Substitutions in a minibinder against O13629

The target is the protein with UniProt accession O13629.

Target sequence: MLEAVTNPKSSLATFSKQLNGLLQAKVVVCKSVNPYFNLALENYLYENSTAKHCLLLYTNSPSVIIGRNQNPWVEANVKLCRDNFVNIIRRKSGGGTVFHDFGNLNYSVLMNREEFSHTENASIMIQALRNLGVHARLNQRHDIVLAQSQRKISGSAYKISRNRCYHHGTMLLNSDLEGVREYLRSPSTGILSKGVSSTRSPVSNTKLLKAEFIKQVISCFLLHKSHSTTTKPLSKPRASSKRLYDIEPKSVITLEQNDLLGVPSILKAVNELQSWEWTFGQTPSFKQHLESTELSVSMDISVVHGRLEKVIFSTPNATLEHELSSIPWTGLCYESGFANTFLISGIHSKEAISILKWISDSI

Starting binder, the first template: DPEEKARELLEKALELMMLGDFDEAVRMLQDAIQTARDIGDKEMQAVALAALGLAYEKLGDLQRAMDYLEQAIRVAEQTNDEYLIELIKYNLEWVKKEQ

Structure prediction before any mutation:
């Protein structure tokens, strides 16, 4: 079935059957490292899965993932991320900012609202860790920490709606911990933000092999869910299958991005997650105050939906203040270098140019 | 009027950049560069090239950004406008710092 997707002779009936199997699966292991696809897939399963509990496992290429209501310019070095091809992605769940790379595993348990528990899925992860010789516990913030060092190895976030929810988290296996520090260290100063702030903790790697951890997580998850009074025995094997790449539709499926190229809602979600309007435009309103004693100027910026709403300069030179205020700041994207275009495009006094250069160096 | 058309293209492209529409700005700047070249306006050509470099910086293509800013400097040097040359060099150095 998965190979049929790479061979365009597949019928619509075959694709429908594959998709229905996905929506009934208890475990989905996604091999894509595309963070936009993986988050879109998580949301798709959240909205459409019919399984009582569904475990999604995936890894992202290097990415900074910010929470739904966070300010990326407070939580990350946006420019450093862009310059090093590290994605910045706003997720649909709340909570703090994390760094993902090839050395961590992401887990997401999708369930009905009434099944939600802050601790149940963490206990499954802790048991999987214990089975591999890693002694961990849950702390007061619901992070998983190493028992001896108290260093964080997994953080969680949640999305809860009326009918469905998910609990997702990261497990640090062999991540670049220096990259975590670099990309999550904002260089910005003077920001007054209404966004949710991250609580940073010392982190550690478990040093586990990813393949072995995945096996243990699946085993612990399936065993835990089989003790539910609503859990049914697994069905008998399908008698006529040429090759089972999948176990039964209610068991374990391995998935590639190309398997879902024909799902319009996933493509639409990928496009939304990639958009500037989602990642930056959904930022809660904030203000920034910048000051230069050398230039005798201060600048107050109001930012709404990631765009400049209002810019106020204060300087003893009233002519200069008027000149700077006549620049059409409103509507510009808040980003490094927003003043650089004015440096090449207009006629400005030498004093105004000095201030434009200062803005370019400060944001 | 070719001169007025070139100026109008450049102004629209700069407005698109300010609003964050960098892909459309790139397309319009390419037209502005060619129009400025056709009428022999080296100052306008240099500004349009520099803006194209800044648009590519916003799109994350730092190599093209530097290449177009360097082209802008070479064209600006033909104008004897030392002020324009200085401003384009400032933007090139600003882009280089981001590496």
């Amino acid at each position: 079935m998965l190979e049929a997707v790479t061979n365009p002779k597949s019928s619509l009936a075959t694709f429908s059957k594959q998709l229905n199997g996905l929506l009934q699966a208890k475990v989905v292991v996604c091999k894509s490292v595309n963070p936009y696809f993986n988050l879109a897939l998580e949301n798709y399963l959240y909205e459409n899965s019919t399984a009582k509990h569904c475990l999604l496992l995936y890894t992202n290429s290097p990415s900074v993932i910010i929470g739904r209501n966070q300010n990326p310019w407070v939580e990350a070095n946006v420019k450093l991320c862009r310059d090093n091809f590290v994605n910045i992605i706003r997720r649909k769940s709340g909570g703090g900012t994390v760094f993902h790379d090839f050395g961590n595993l992401n887990y997401s348990v999708l369930m009905n609202r009434e099944e939600f528990s802050h601790t149940e899925n963490a206990s499954i992860m802790i048991q999987a860790l214990r089975n591999l010789g890693v002694h961990a516990r849950l702390n007061q913030r619901h992070d998983i920490v190493l028992a001896q060092s108290q260093r964080k190895i997994s953080g969680s976030a949640y999305k809860i709606s009326r009918n469905r929810c998910y609990h997702h988290g990261t497990m640090l296996l062999n991540s670049d911990l220096e990259g975590v520090r670099e990309y999550l260290r904002s260089p910005s100063t003077g920001i007054l933000s209404k966004g949710v702030s991250s609580t940073r903790s010392p982190v550690s790697n478990t040093k586990l092999l990813k393949a072995e951890f995945i096996k243990q997580v699946i085993s612990c998850f399936l065993l835990h869910k089989s003790h539910s009074t609503t859990t049914k025995p697994l069905s008998k094997p399908r008698a006529s299958s040429k090759r089972l790449y999948d176990i039964e539709p209610k068991s374990v499926i391995t998935l590639e991005q190309n398997d879902l190229l024909g799902v319009p809602s996933i493509l639409k979600a990928v496009n939304e997650l990639q958009s500037w309007e989602w990642t930056f435009g959904q930022t809660p309103s904030f203000k920034q105050h910048l000051e230069s004693t050398e230039l005798s100027v201060s600048m107050d910026i109001s930012v709404v939906h990631g765009r400049l709403e209002k810019v106020i300069f204060s300087t003893p030179n009233a002519t200069l203040e008027h000149e700077l205020s006549s620049i059409p700041w409103t509507g510009l994207c808040y980003e490094s270098g927003f003043a650089n275009t004015f440096l090449i495009s207009g006629i400005h006094s030498k004093e105004a140019i000095s201030i434009l250069k200062w803005i370019s160096d400060s944001i | 009027d070719p001169e007025e058309k070139a100026r109008e293209l450049l102004e629209k492209a700069l407005e698109l950049m300010m609003l964050g529409d960098f892909d459309e700005a790139v397309r319009m700047l390419q037209d502005a560069i060619q129009t400025a070249r056709d009428i022999g306006d080296k100052e306008m050509q240099a500004v349009a090239l520099a803006a194209l470099g800044l648009a590519y910086e916003k799109l994350g293509d730092l190599q093209r950004a530097m290449d177009y800013l360097e082209q802008a400097i070479r064209v600006a040097e033909q104008t004897n406008d030392e002020y324009l040359i200085e401003l384009i060099k400032y933007n090139l150095e600003w882009v280089k710092k981001e590496q």

Every structure here, and every gain, loss or tie in binding, is a computational estimate rather than a measurement.

In the first round, binder Leu14 rests against target Thr341 and Ser345, and the Leu19 backbone hydrogen-bonds to target Arg307. Is predicted binding preserved, improved or reduced following p.Leu14Trp and p.Leu19Asn? Reduced. No reliable pose emerges. Tryptophan may be too bulky here, though either substitution could be responsible.

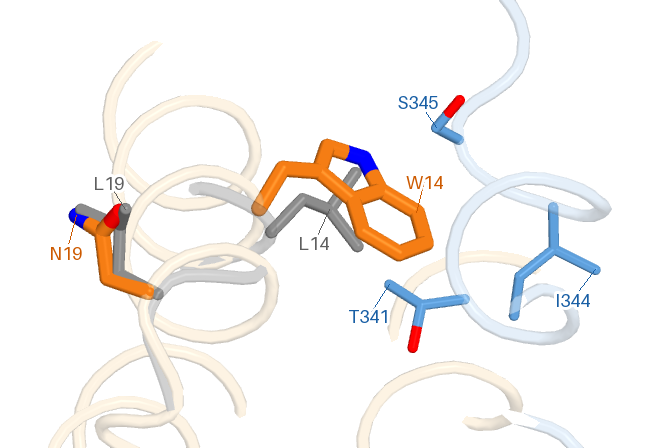
The p.Leu14Trp and p.Leu19Asn sites, old binder overlaid on the new pose, with old side chains gray, new ones orange, and target Thr341, Ile344 and Ser345 blue. Each close-up shows one of several predicted models, with close polar atoms joined by dashes; some don't hold up in repeat predictions, and the text doesn't count them.

Binder Glu98 forms a salt bridge with target Lys79, close to the like-charged Asp83. Is complex formation favoured or disfavoured by p.Glu98Lys, together with p.Leu14Gln at the contact with target Thr341 and Ser345? Disfavoured, by prediction. The binder's placement becomes uncertain. A polar group replacing leucine, or a positive charge facing Lys79, could explain the loss.

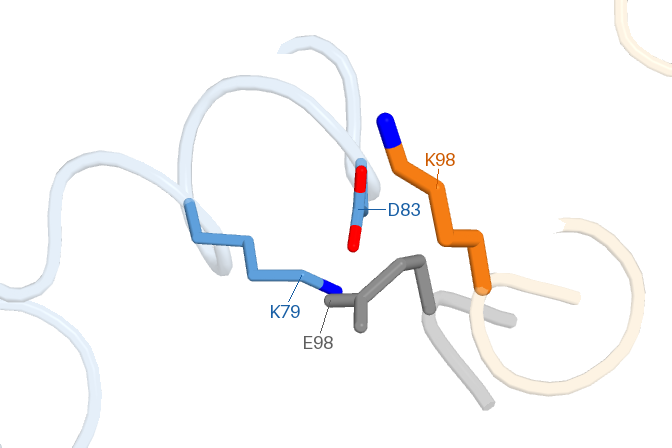
The p.Glu98Lys site with target Lys79 and Asp83.

Binder Tyr83 touches target Lys350, while Tyr90 lies against target Leu343 and Lys357, hydrogen-bonding to the latter's backbone and to Asp361. Do p.Tyr83Leu and p.Tyr90Trp improve complementarity? Yes, predicted binding improves greatly, and this variant becomes the template. Leu83 meets target Ile353, and Trp90 covers target Leu343, Lys357 and Ser360. Broader nonpolar contact may outweigh the loss of the tyrosine's hydrogen bonds and the Glu98 salt bridge, but the credit belongs to the pair.

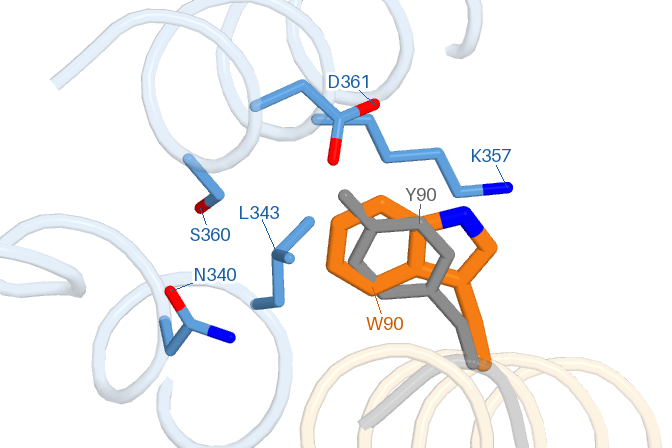
The p.Tyr90Trp site with target Asn340, Leu343, Lys357, Ser360 and Asp361.

Binder Met18 sits against target Leu332 and Phe342. Binder Lys58 touches target Glu335 and hydrogen-bonds to the backbone of Ser336 and Gly337. With p.Met18Trp and p.Lys58Arg, is the binder tighter or looser than the template? Neither; computed affinity is about equal, and the template stays. Trp18 adds a hydrogen bond to target Thr341, and Arg58 a salt bridge to Glu335. Repulsion between Arg58 and target Arg82 may offset these gains.

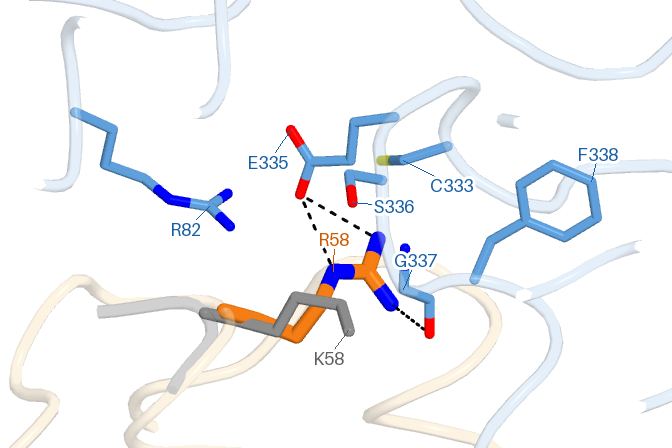
The p.Lys58Arg site with target Arg82, Glu335, Gly337 and Phe338.

Binder Leu87 contacts target Leu343 and Ile353. Would p.Leu87Ile, with p.Met18Phe beside target Leu332 and Phe342, hurt the binder's grip? Yes, it is expected to weaken binding. Both new residues keep those neighbours, with Phe18 adding target Thr341 and Ile87 adding target Ile344, while binder Lys58 loses its hydrogen bond to target Gly337. The contacts offer no clear explanation.

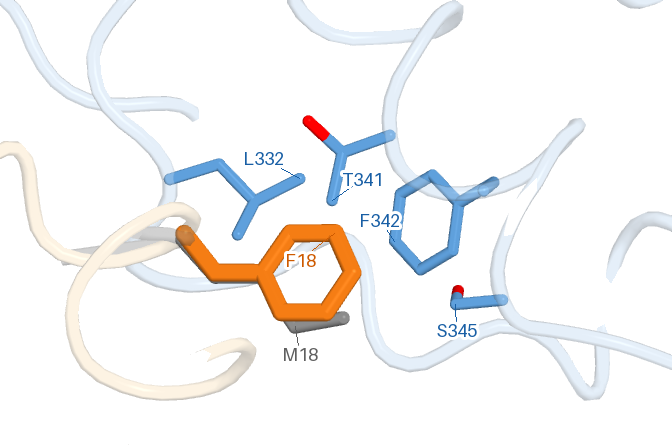
The p.Met18Phe site with target Leu332, Thr341, Phe342 and Ser345.

The next round again replaces binder Met18 and Leu87, which face those hydrophobic target residues. Is predicted binding preserved, improved or reduced following p.Met18Lys and p.Leu87Tyr? Sharply reduced. The binder cannot be placed with confidence. Burying lysine's charge is probably costly, and tyrosine may not fit where leucine does.

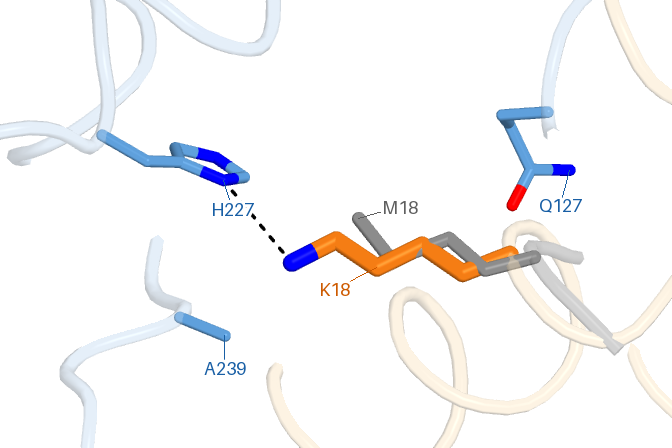
The p.Met18Lys site, old binder overlaid on the new pose, with target Gln127, His227 and Ala239.

Binder Asn91 hydrogen-bonds to target Asn340, and Glu98 still leans on target Lys79. Is complex formation favoured or disfavoured by p.Asn91Thr and p.Glu98Ala? Slightly favoured in the prediction, so both enter the template. Thr91 only grazes target Ile344, and Ala98 scarcely reaches target Lys79 and Asp83. Binder Val47 now meets target Ser345, but other contacts disappear, leaving the small gain unexplained.

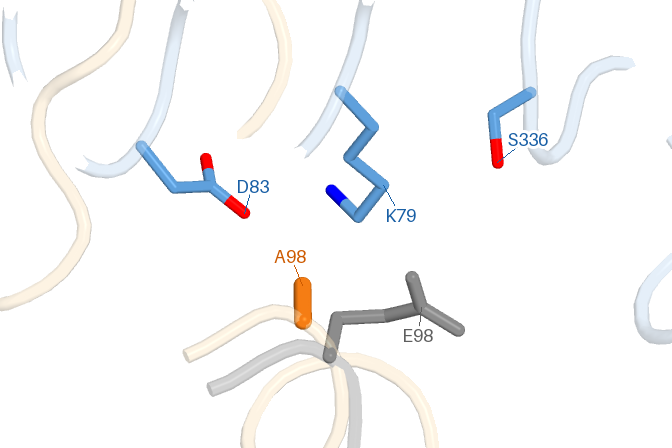
The p.Glu98Ala site with target Lys79, Asp83 and Ser336.

Binder Leu19 retains its backbone hydrogen bond to target Arg307, and Thr91 brushes target Ile344. Do p.Leu19His and p.Thr91Phe improve complementarity? No, modelled binding is essentially unchanged, and neither is kept. Phe91 spreads over target Asn340, Leu343 and Ile344, but the Arg307 bond goes, and binder Leu54 parts from Asn340 and Ile344. Gains and losses plausibly cancel.

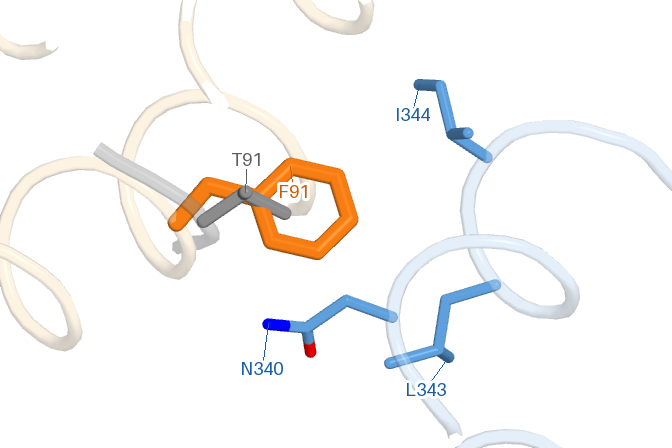
The p.Thr91Phe site with target Asn340, Leu343 and Ile344.

Binder Lys97 makes a salt bridge with target Asp361. Does p.Lys97His, paired with p.Thr91Phe near target Ile344, give a tighter or looser binder? Neither; predicted affinity roughly matches the template, which stands. Phe91 finds the same neighbours as before, while His97 has no lasting target contact. The ring's added packing may compensate for the missing salt bridge.

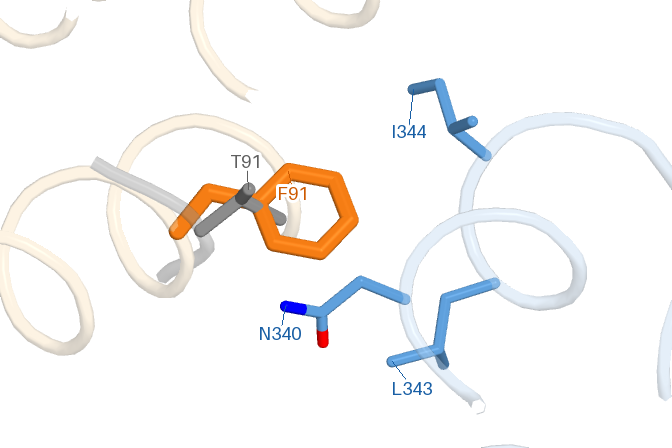
The p.Thr91Phe site in this variant, with target Asn340, Leu343 and Ile344.

Binder Lys58 touches target Glu335 and bonds to the Ser336 backbone, while Trp90 covers target Leu343, Lys357 and Ser360. Would p.Lys58Ser and p.Trp90Asp hurt the binder's grip? Yes, predicted binding is far weaker. No dependable pose remains. Serine is probably too short to reach the target loop, and aspartate puts a charge where a broad ring lay, though their effects cannot be separated.

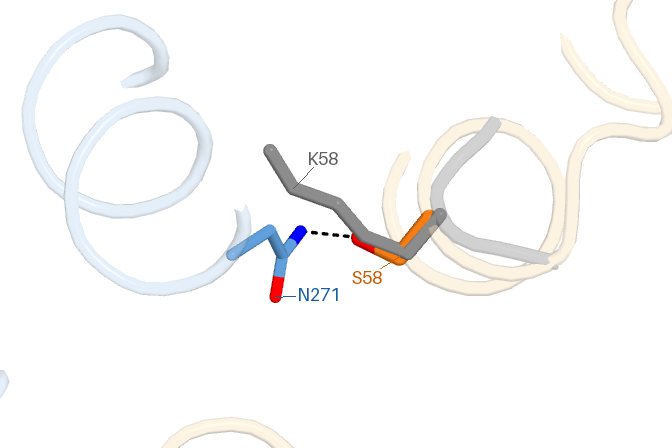
The p.Lys58Ser site, old binder overlaid on the new pose, with target Asn271.

Binder Leu83 rests on target Ile353, and Thr91 just reaches target Ile344. Is predicted binding preserved, improved or reduced following p.Leu83Arg and p.Thr91Leu? Slightly improved, and both join the template. Leu91 settles against target Asn340, whereas Arg83 only skims Ile353. Leucine may fill space without displacing binder Leu54 as phenylalanine seems to, but this round does not isolate it.

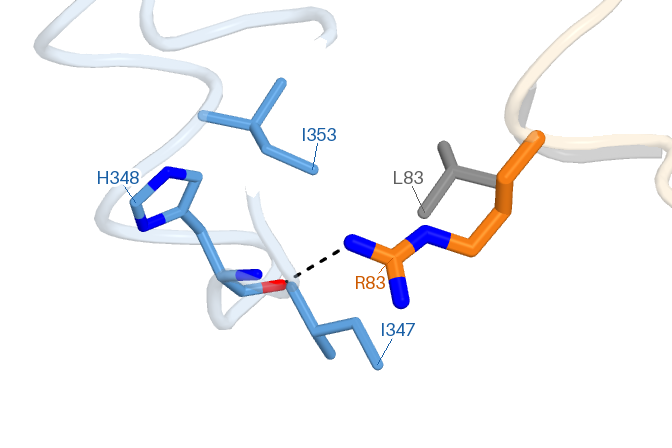
The p.Leu83Arg site with target Ile347, His348 and Ile353.

Binder Lys58 still engages target Glu335 and the Ser336 backbone. Is complex formation favoured or disfavoured by p.Lys58His alone? Neither; it is computed to be about the same, so lysine stays. His58 lies against Glu335 and hydrogen-bonds to it, apparently making up for the lost backbone bond.

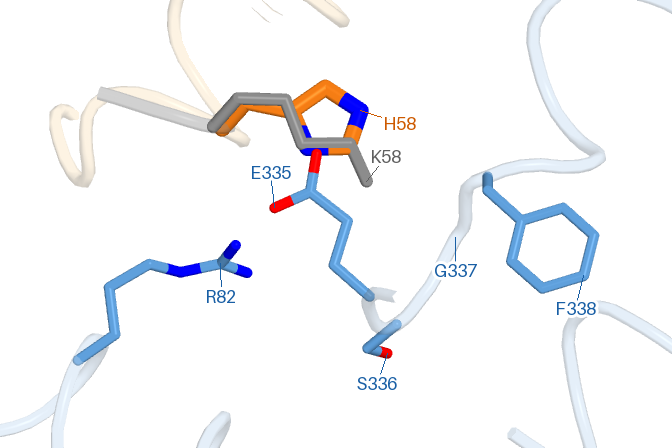
The p.Lys58His site with target Arg82, Glu335, Ser336 and Gly337.

Binder Arg83 makes only glancing contact with target Ile353. Does p.Arg83Phe improve complementarity? No, predicted binding hardly moves, and the template is retained. Phe83 contacts target Lys350 and Ile353, while binder Leu14 and Met18 lose contacts elsewhere. Extra packing at position 83 seems to bring little net benefit.

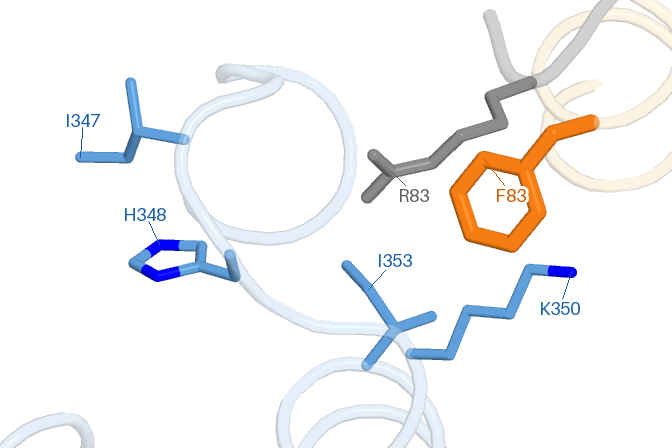
The p.Arg83Phe site with target Ile347, His348, Lys350 and Ile353.

Binder Gly60, in a loop, is just within reach of target Arg82 and Phe85, as Arg83 is of target Ile353. Is the variant with p.Gly60Asp and p.Arg83Leu tighter or looser than the template? Neither; expected affinity is similar, and it is not adopted. Asp60 forms a salt bridge with target Arg82, and Leu83 rests on Ile353. Binder Glu57, however, loses its bridge to target Lys79, so one charge pair may simply replace another.

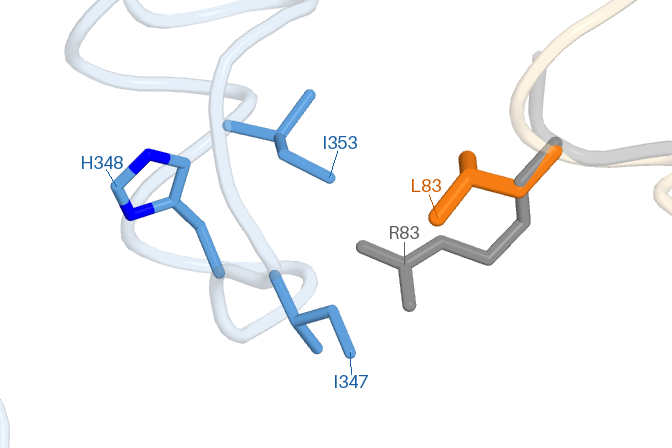
The p.Arg83Leu site with target Ile347, His348 and Ile353.

The best design overall carries p.Tyr83Arg, p.Tyr90Trp, p.Asn91Leu and p.Glu98Ala. Its interface is confidently modelled, and it is predicted to bind far better than the start.

Final sequence: DPEEKARELLEKALELMMLGDFDEAVRMLQDAIQTARDIGDKEMQAVALAALGLAYEKLGDLQRAMDYLEQAIRVAEQTNDERLIELIKWLLEWVKKAQ

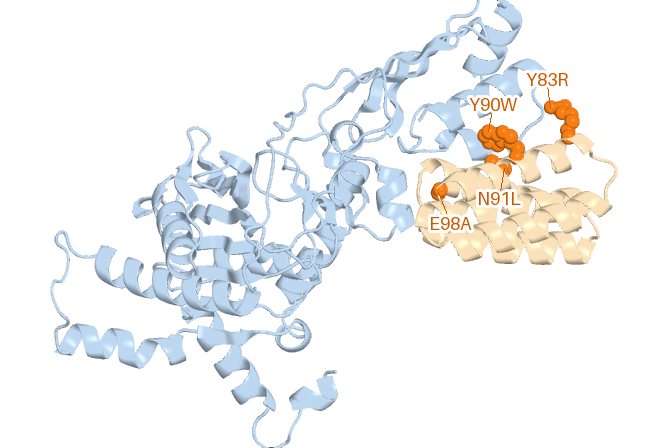
The whole final complex, target pale blue and binder pale orange, with side chains that differ from the start as orange spheres.

What does this target want from a binder? The predictions favour large nonpolar side chains along the binder's fifth helix: Leu87 on target Leu343, Trp90 across target Leu343, Lys357 and Ser360, and Leu91 on target Asn340. Binder Trp94, never varied, covers target Ser336, Gly337 and Ser360. In the first helix, they favour hydrophobic Leu14 against target Thr341 and Ser345, and Met18 against target Leu332, Thr341 and Phe342.

Polar contacts complete the modelled site. Binder Glu57 pairs with target Lys79 and Arg82, and Glu86 with target Lys357, although neither is tested. Binder position 58 suits a hydrogen-bond donor that reaches the target's Glu335 loop. Position 83 accepts leucine, arginine or phenylalanine, and position 98 needs no charge.

The predictions argue most strongly against lysine at binder position 18 with tyrosine at 87, and serine at 58 with aspartate at 90. Both pairs put a charge against hydrophobic target surface. Variants replacing Leu14, or combining Phe18 with Ile87, also fare worse. Each warning rests on paired substitutions, so no single residue can be blamed with certainty.